Side-chain replacements in a nanobody against a bacterial PqqD family protein

The starting design was a 121-residue nanobody (VHH) with no dependable modelled position on its target, a bacterial PqqD family protein. The structures and the binding outcomes described here all came from computation, and none was measured.

Target sequence: MSRKSGIKKEDQGMKQITLDTIVRKNDDIFTGAIDNETVAMSIQSGKYYQLNKTGSRILALLDHPRSIRELCEAIQGNYKMDYDVCQNDILEFMQEMANKNLILTV

Starting nanobody sequence: QVQLQESGGGLVQPGGSLRLSCAASGRISGRDALSWFRQAPGKEREFVAVARWRGDSVFYADSVQGRFTVSRDDAKNTVYLQMNSLKPEDTAVYYCAIWVVTSGSTGPLYWGQGTQVTVSA

A model of the two together, with the target as the first chain:
Amino acid sequence: MSRKSGIKKEDQGMKQITLDTIVRKNDDIFTGAIDNETVAMSIQSGKYYQLNKTGSRILALLDHPRSIRELCEAIQGNYKMDYDVCQNDILEFMQEMANKNLILTV
Amino acid sequence: QVQLQESGGGLVQPGGSLRLSCAASGRISGRDALSWFRQAPGKEREFVAVARWRGDSVFYADSVQGRFTVSRDDAKNTVYLQMNSLKPEDTAVYYCAIWVVTSGSTGPLYWGQGTQVTVSA
């Protein structure tokens, strides 16, 4: 009757990210430069994604697990943005990264 | 720190075969990944295949699945791309690239210089 364990992998990418969520880089994801653009590559699927500057900086900050709040604070220092707008933008972006398995919740 | 040299490109008729080689110098870990990309004139570089050095699984782009095979020779630090049933659409400069893992984080991506493959009637 443990059908919910089979859904676990799919739900990992669909979990709601909050400011207190701890995330880490997915070890199966490689990043690098292609034609002056940063890309993230999944070795297990052969998929790759183009990263903007924010995504590239976030992955660089995940040399160890961090909360979304910590990431927002680190990013916000480099951006002259309204605090609430920055947090919402980061949350949305982090949810997208989690959905693509570029990051994982701890 | 890693240098890559592709070879084996050339001119071939549709339906023909070529084997590309990618010789690597420098230290390569079993956790590192090696990939093949290609770039046709006027197009962006596109993924062809990827594998870890120590792993049996290779992932191929849909356009080459069943026609291209990756293999490696660990003693020579060389990866091969066997290309069969070649089509004019396979015409491109083929690049190998290695994704180096350092201390549990992603490291730099190193590229070879490319080798031209031309499939023409």

Residues are numbered sequentially along each chain, without an antibody numbering scheme. Each round made its replacements on the best design so far and was compared with it.

Round 1 tried W99Y/T106W in the binder's CDR3, where neither Trp99 nor Thr106 had contacts that could be assigned. Upon these replacements, the complex was predicted to form less readily. The variant had no reliable placement either, so there was no structural explanation to offer.

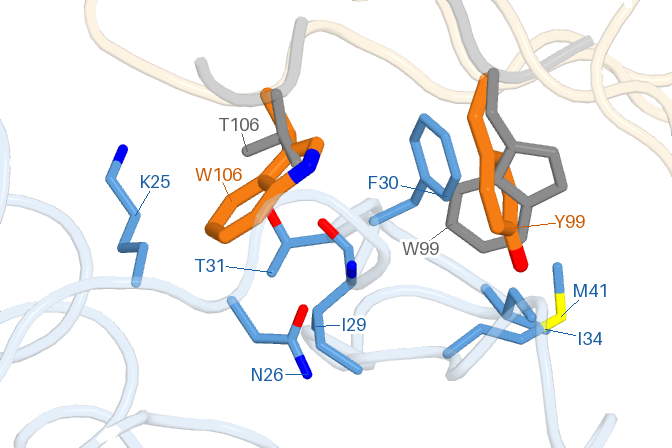
W99Y/T106W with target Phe30, Thr31 and Met41; in the close-ups, old side chains are gray, new ones orange and target residues blue. In every panel, a dashed line is a polar contact in that particular model; a bond that most other predictions lack is treated as absent in the text.

Round 2 combined A33F in CDR1 with T106I, enlarging two binder residues that had no known partners. With these swapped in, the nanobody ended up a weaker predicted binder. Its position remained uncertain, and this round alone could not separate the two replacements.

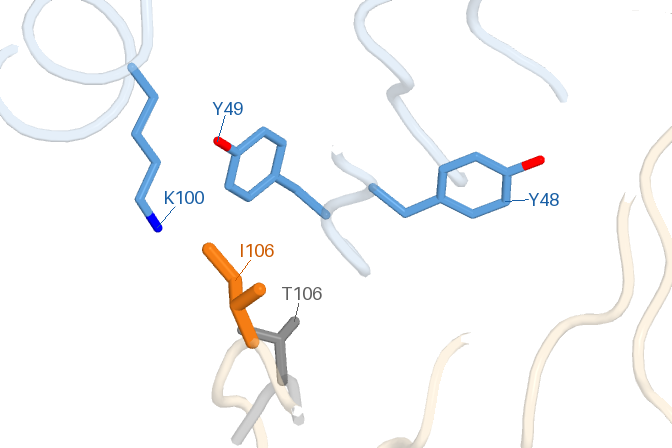
T106I with target Tyr48, Tyr49 and Lys100, the old binder overlaid on the new pose.

Round 3 tested R52Y in CDR2, trading a positively charged arginine with no established contacts for an aromatic ring. With R52Y, the binder was predicted to hold the target about as firmly. It still had no clear place on the surface, and the replacement was not kept.

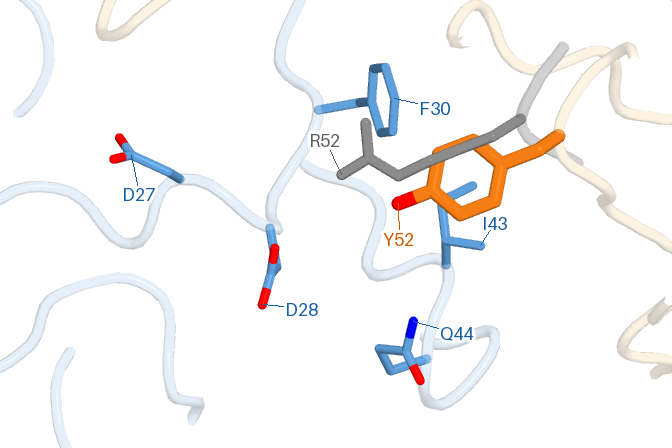
R52Y with target Asp27, Asp28, Phe30 and Ile43.

Round 4 made A33N/F59R, putting polar side chains into CDR1 and CDR2 in place of nonpolar ones whose partners were unknown. Predicted binding under this pair was impaired. No trustworthy interface emerged to show why.

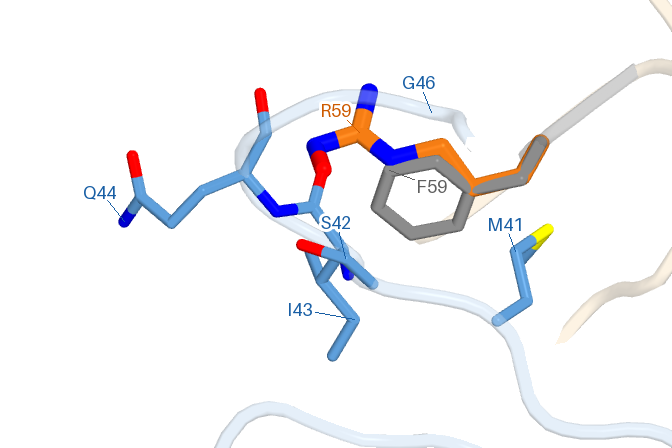
F59R with target Met41, Ile43, Gln44 and Gly46, the old binder overlaid on the new pose.

Round 5 returned to the still unplaced CDR3 with W99I/T106S, making both side chains smaller. With these in place, the binder plausibly bound about the same, according to the prediction. Its position was unresolved, and the starting design stayed.

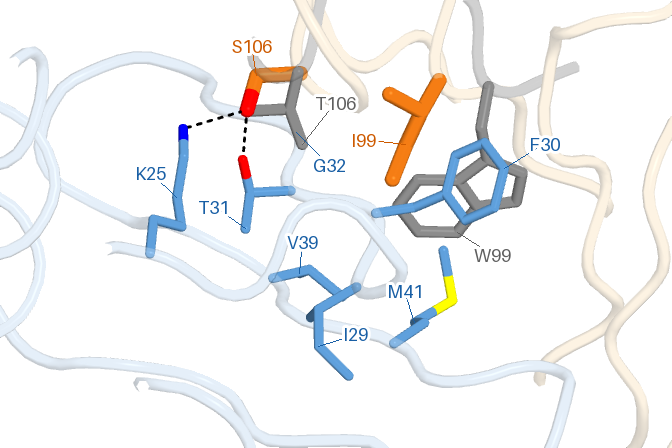
W99I/T106S with target Phe30, Thr31, Val39 and Met41.

Round 6 tried W99T alone, exchanging the large indole, as yet without defined contacts, for a small polar group. The W99T variant was predicted to engage the target less strongly than the best design so far. Lost hydrophobic surface was a possible cause, though no credible pose backed that up.

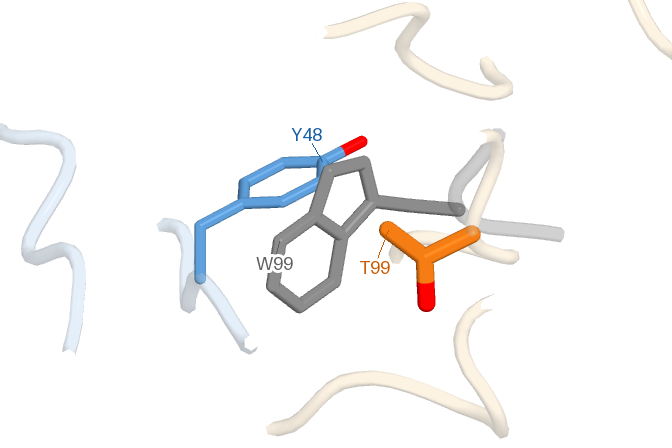
W99T with target Tyr48, the old binder overlaid on the new pose.

Round 7 took T106I by itself, replacing the hydroxyl-bearing threonine, whose partners were still unknown, with a hydrocarbon side chain. Upon T106I, the modelled complex formed about as readily. The binder remained unplaced and the replacement was dropped, but the result suggested that A33F had been the liability in round 2.

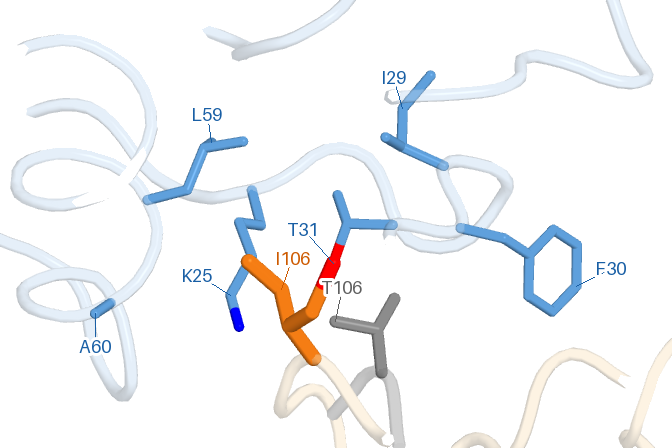
T106I with target Thr31, Leu59 and Ala60.

Round 8 isolated W99Y, a smaller aromatic in place of the unplaced tryptophan. Swapping it in left a weaker predicted binder. There were again no reliable contacts to inspect, but W99Y could evidently lower the prediction without the T106W that accompanied it in round 1.

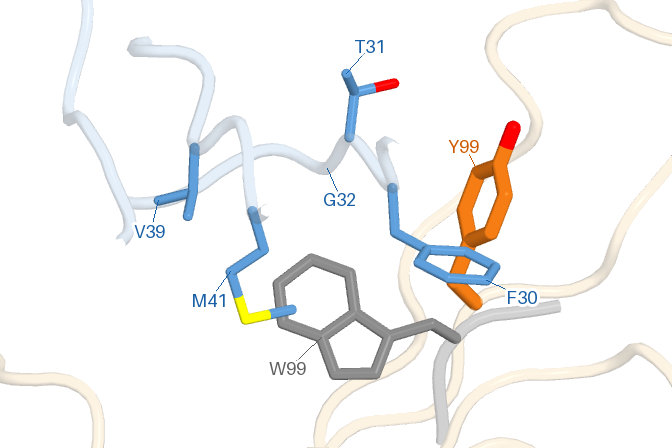
W99Y with target Phe30, Gly32, Val39 and Met41.

Round 9 paired W99Q with G107F, removing a ring at one CDR3 position and adding one at another, neither with known contacts. With this pair, the binder held the target less firmly in the prediction. The pose stayed uncertain, and either replacement could have been responsible.

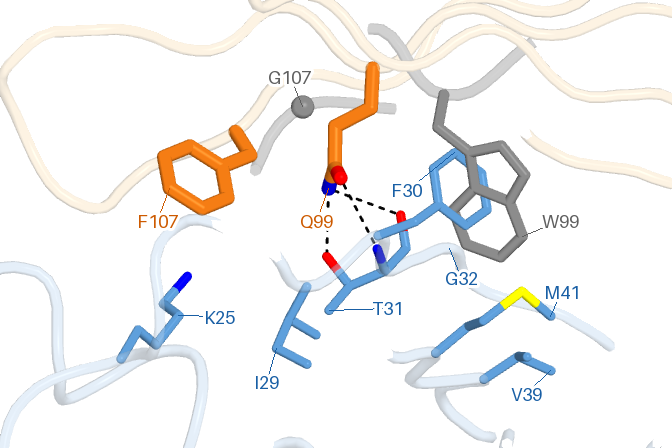
W99Q/G107F with target Phe30, Thr31, Gly32 and Met41.

Round 10 introduced V50D/R52P in CDR2, where neither original residue had an identifiable partner. Computed binding under these replacements was impaired. They made the region more negative and constrained its backbone, but without a settled pose neither effect could be tied to the loss.

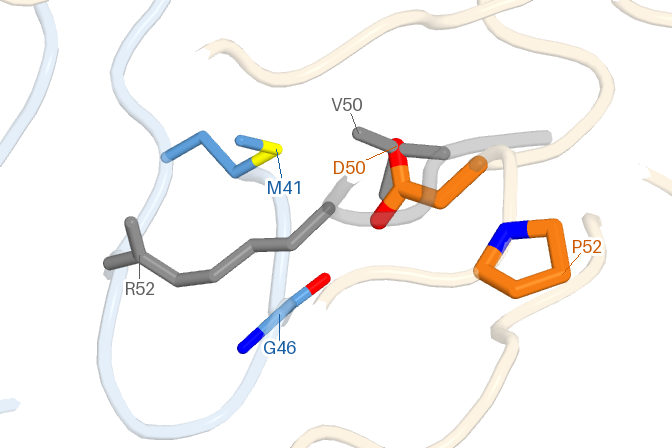
V50D/R52P with target Met41 and Gly46, the old binder overlaid on the new pose.

Round 11 tried V101F in CDR3, where the valine had no assignable contacts. With V101F in place, the binder plausibly bound far better, going by the prediction, and it became the best design so far. The nanobody now had a well-defined position, with Phe101 lying against the target's loop residue Asp27 and strand residue Phe30. The larger ring probably reached a surface that valine could not cover, giving the binder a hydrophobic anchor. V101F was carried forward.

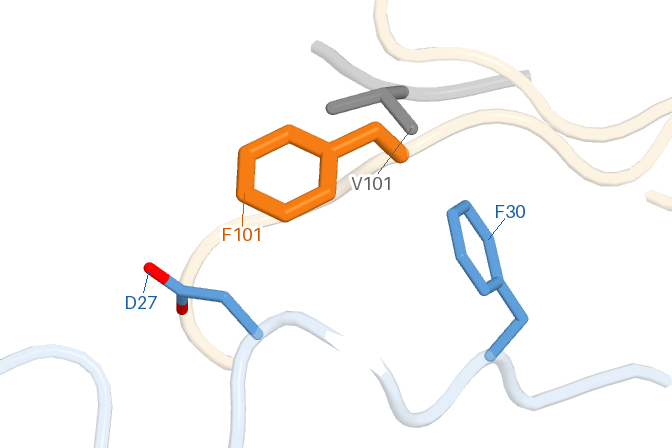
V101F with target Asp27 and Phe30.

Round 12 made R52W on that new background. The binder's Arg52 had formed a salt bridge with target Asp28, donated a hydrogen bond to the backbone of Asp27, and rested against Phe30 and Ile43. The R52W variant was predicted to engage the target far less strongly than the best design so far, and it lost its defined position. Tryptophan offered packing surface but no charge for the acidic loop, which likely mattered. The harmlessness of R52Y in round 3 fit this reading, since that design had no settled interface to lose.

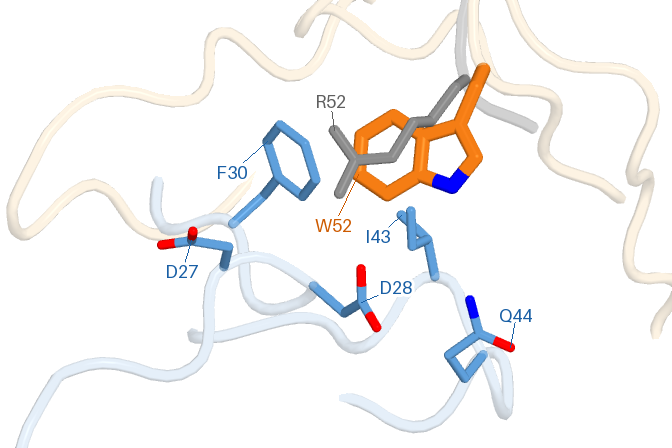
R52W with target Asp27, Asp28, Phe30 and Ile43, the variant overlaid on the earlier pose.

Round 13 combined R52Q with L109V. The binder's Arg52 had the contacts just described, while Leu109 in CDR3 lay against target Gly32. Upon these replacements, the complex was predicted to form far less readily, and no reliable pose remained. Glutamine can donate hydrogen bonds but is shorter than arginine and neutral, so loss of the salt bridge was again a reasonable suspect. A contribution from L109V could not be excluded.

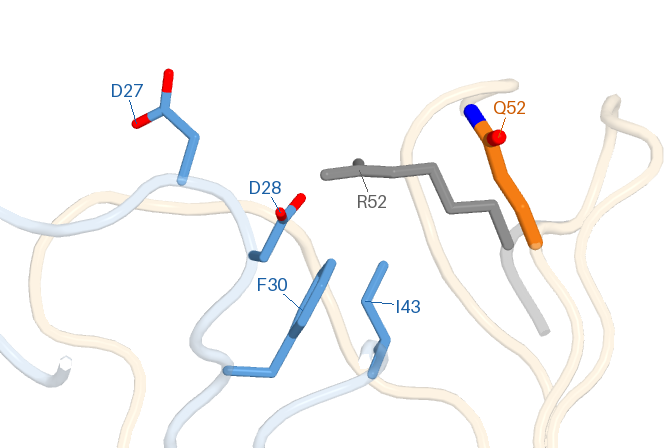
R52Q with target Asp27, Asp28, Phe30 and Ile43, the variant overlaid on the earlier pose.

Round 14 tried R31L/S105N. The binder's Arg31 in CDR1 had only grazed target Asp27 and Phe30, and Ser105 in CDR3 had only grazed Thr31, Leu59 and Ala60. Swapping in the pair gave a weaker predicted binder, sitting in a shifted position. Leu31 had no consistent contact, while Asn105 hydrogen-bonded to the backbone of target Asp27, lay against Phe30 and paired backbone to backbone with Thr31.

The shift also brought binder Phe47 onto target Met41 and binder Trp99 onto Gly32, and gave binder Gly107 a backbone hydrogen bond with Thr31. However, binder Val50 left target Ile43, and Arg52 lost both its salt bridge and its hydrogen bond. The new contacts apparently did not make up for those losses.

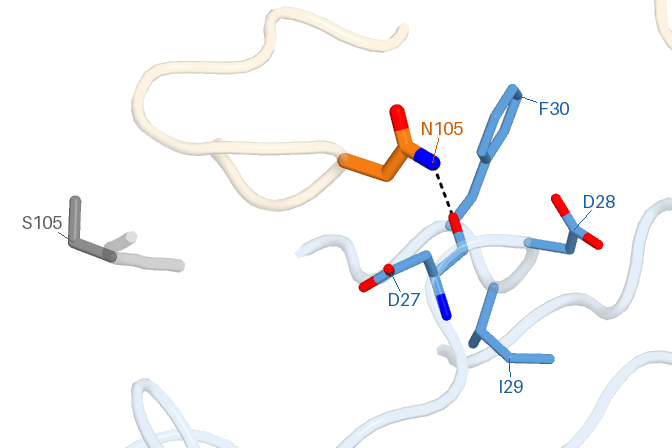
S105N with target Asp27, Asp28, Ile29 and Phe30, the old binder overlaid on the new pose.

Round 15 made T106L/L109S in CDR3, where Thr106 had rested on target Thr31 and Leu109 on Gly32. With these replacements, the binder was predicted to hold the target more firmly, and both were carried forward. Leu106 kept the Thr31 contact and also reached Ser56 in a target helix, while Ser109 hydrogen-bonded to the backbone of target Ala33. In the binder's framework, Phe37 gained contact with target Met41, and Arg45 settled against Ile34 and formed a salt bridge with Asp35.

Leucine's longer reach may have bridged the strand and helix, while a small hydroxyl suited the exposed strand backbone and perhaps let the framework come closer. Neither replacement was tested alone, so the gain belonged to the pair.

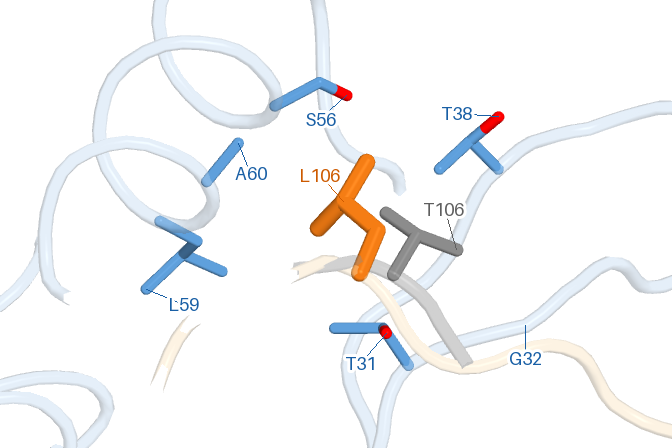
T106L with target Thr31, Ser56, Leu59 and Ala60.

Round 16 tested W99Y on this design, in which the binder's Trp99 covered target Phe30, Thr31, Gly32, Ile34, Val39 and Met41. Predicted binding under W99Y was severely impaired, and the binder no longer had a dependable position. Tyrosine, smaller and tipped with a hydroxyl, probably could not cover this largely nonpolar strand surface as the indole had. That agreed with the earlier losses involving tyrosine, threonine and glutamine. The one tolerated alternative, isoleucine, was also hydrophobic, but was seen only alongside T106S in an unplaced binder.

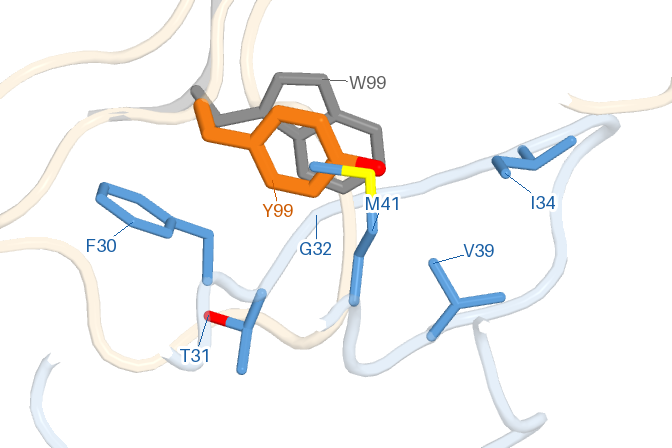
W99Y with target Phe30, Ile34, Val39 and Met41, the variant overlaid on the earlier pose.

Round 17 tried S103R/S105G in CDR3. The binder's Ser103 had made only glancing contact with target Lys25, Leu62 and Asp63, and Ser105 with Ala60. With the pair in place, the binder plausibly bound better, as modelled, and both replacements were kept. Arg103 formed a salt bridge with target Asp27, Gly105 made a backbone-to-backbone hydrogen bond with Leu62, and binder Leu106 now lay against Leu59 and Ala60. Arginine likely complemented the acidic loop, while glycine's flexibility may have let CDR3 settle against the end of the helix. Their separate contributions were unknown.

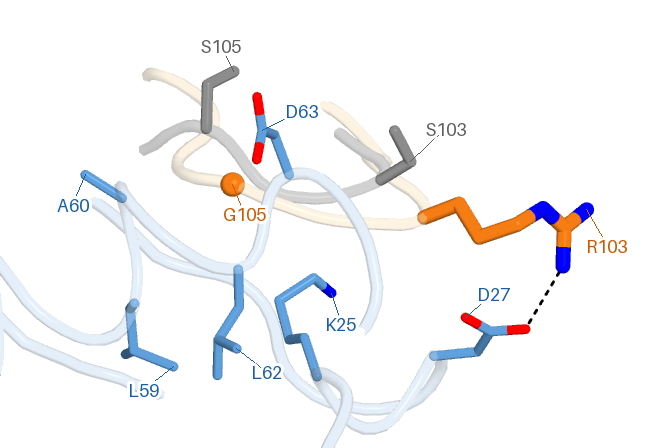
S103R/S105G with target Lys25, Asp27, Leu59, Ala60 and Leu62.

That variant was the best design overall, carrying V101F/S103R/S105G/T106L/L109S. It had a confidently modelled interface and far better predicted binding than the start.

Final nanobody sequence: QVQLQESGGGLVQPGGSLRLSCAASGRISGRDALSWFRQAPGKEREFVAVARWRGDSVFYADSVQGRFTVSRDDAKNTVYLQMNSLKPEDTAVYYCAIWVFTRGGLGPSYWGQGTQVTVSA

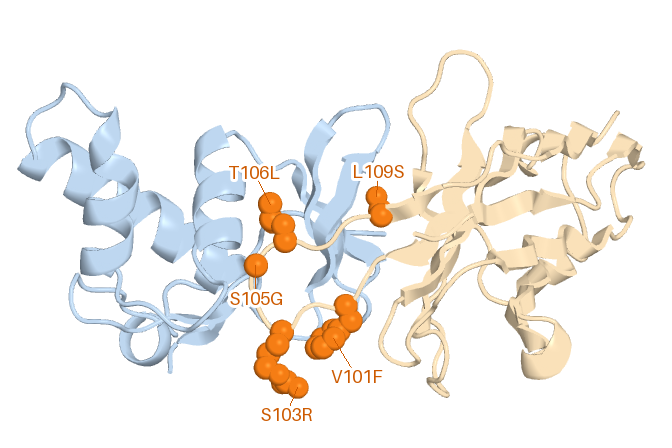
The whole final complex, with the target pale blue, the binder pale orange and side chains that differ from the start as orange spheres.

Taken together, the predictions favored large hydrophobic side chains over the target's strands: binder Trp99 across the patch formed by Phe30, Ile34, Val39 and Met41, and Phe101 against Phe30 and Asp27. These two had the clearest support from single replacements. Binder Leu106 extended the packing to target Leu59 and Ala60, while Phe37, Val50 and Phe59 covered the region around target Met41, Ile43 and Gly46.

At the acidic edges, the predictions favored arginine, with binder Arg52 paired to target Asp28, Arg31 and Arg103 to Asp27, and Arg45 to Asp35. Where the target offered backbone, small residues fit well: binder Gly105, Gly107 and Ser109 hydrogen-bonded to target Leu62, Thr31 and Ala33, respectively. The changes to avoid, by these predictions, were a smaller, more polar side chain at binder position 99, loss of the arginine at 52 once the interface had formed, and new contacts gained by pulling that arginine away from the target's acidic loop.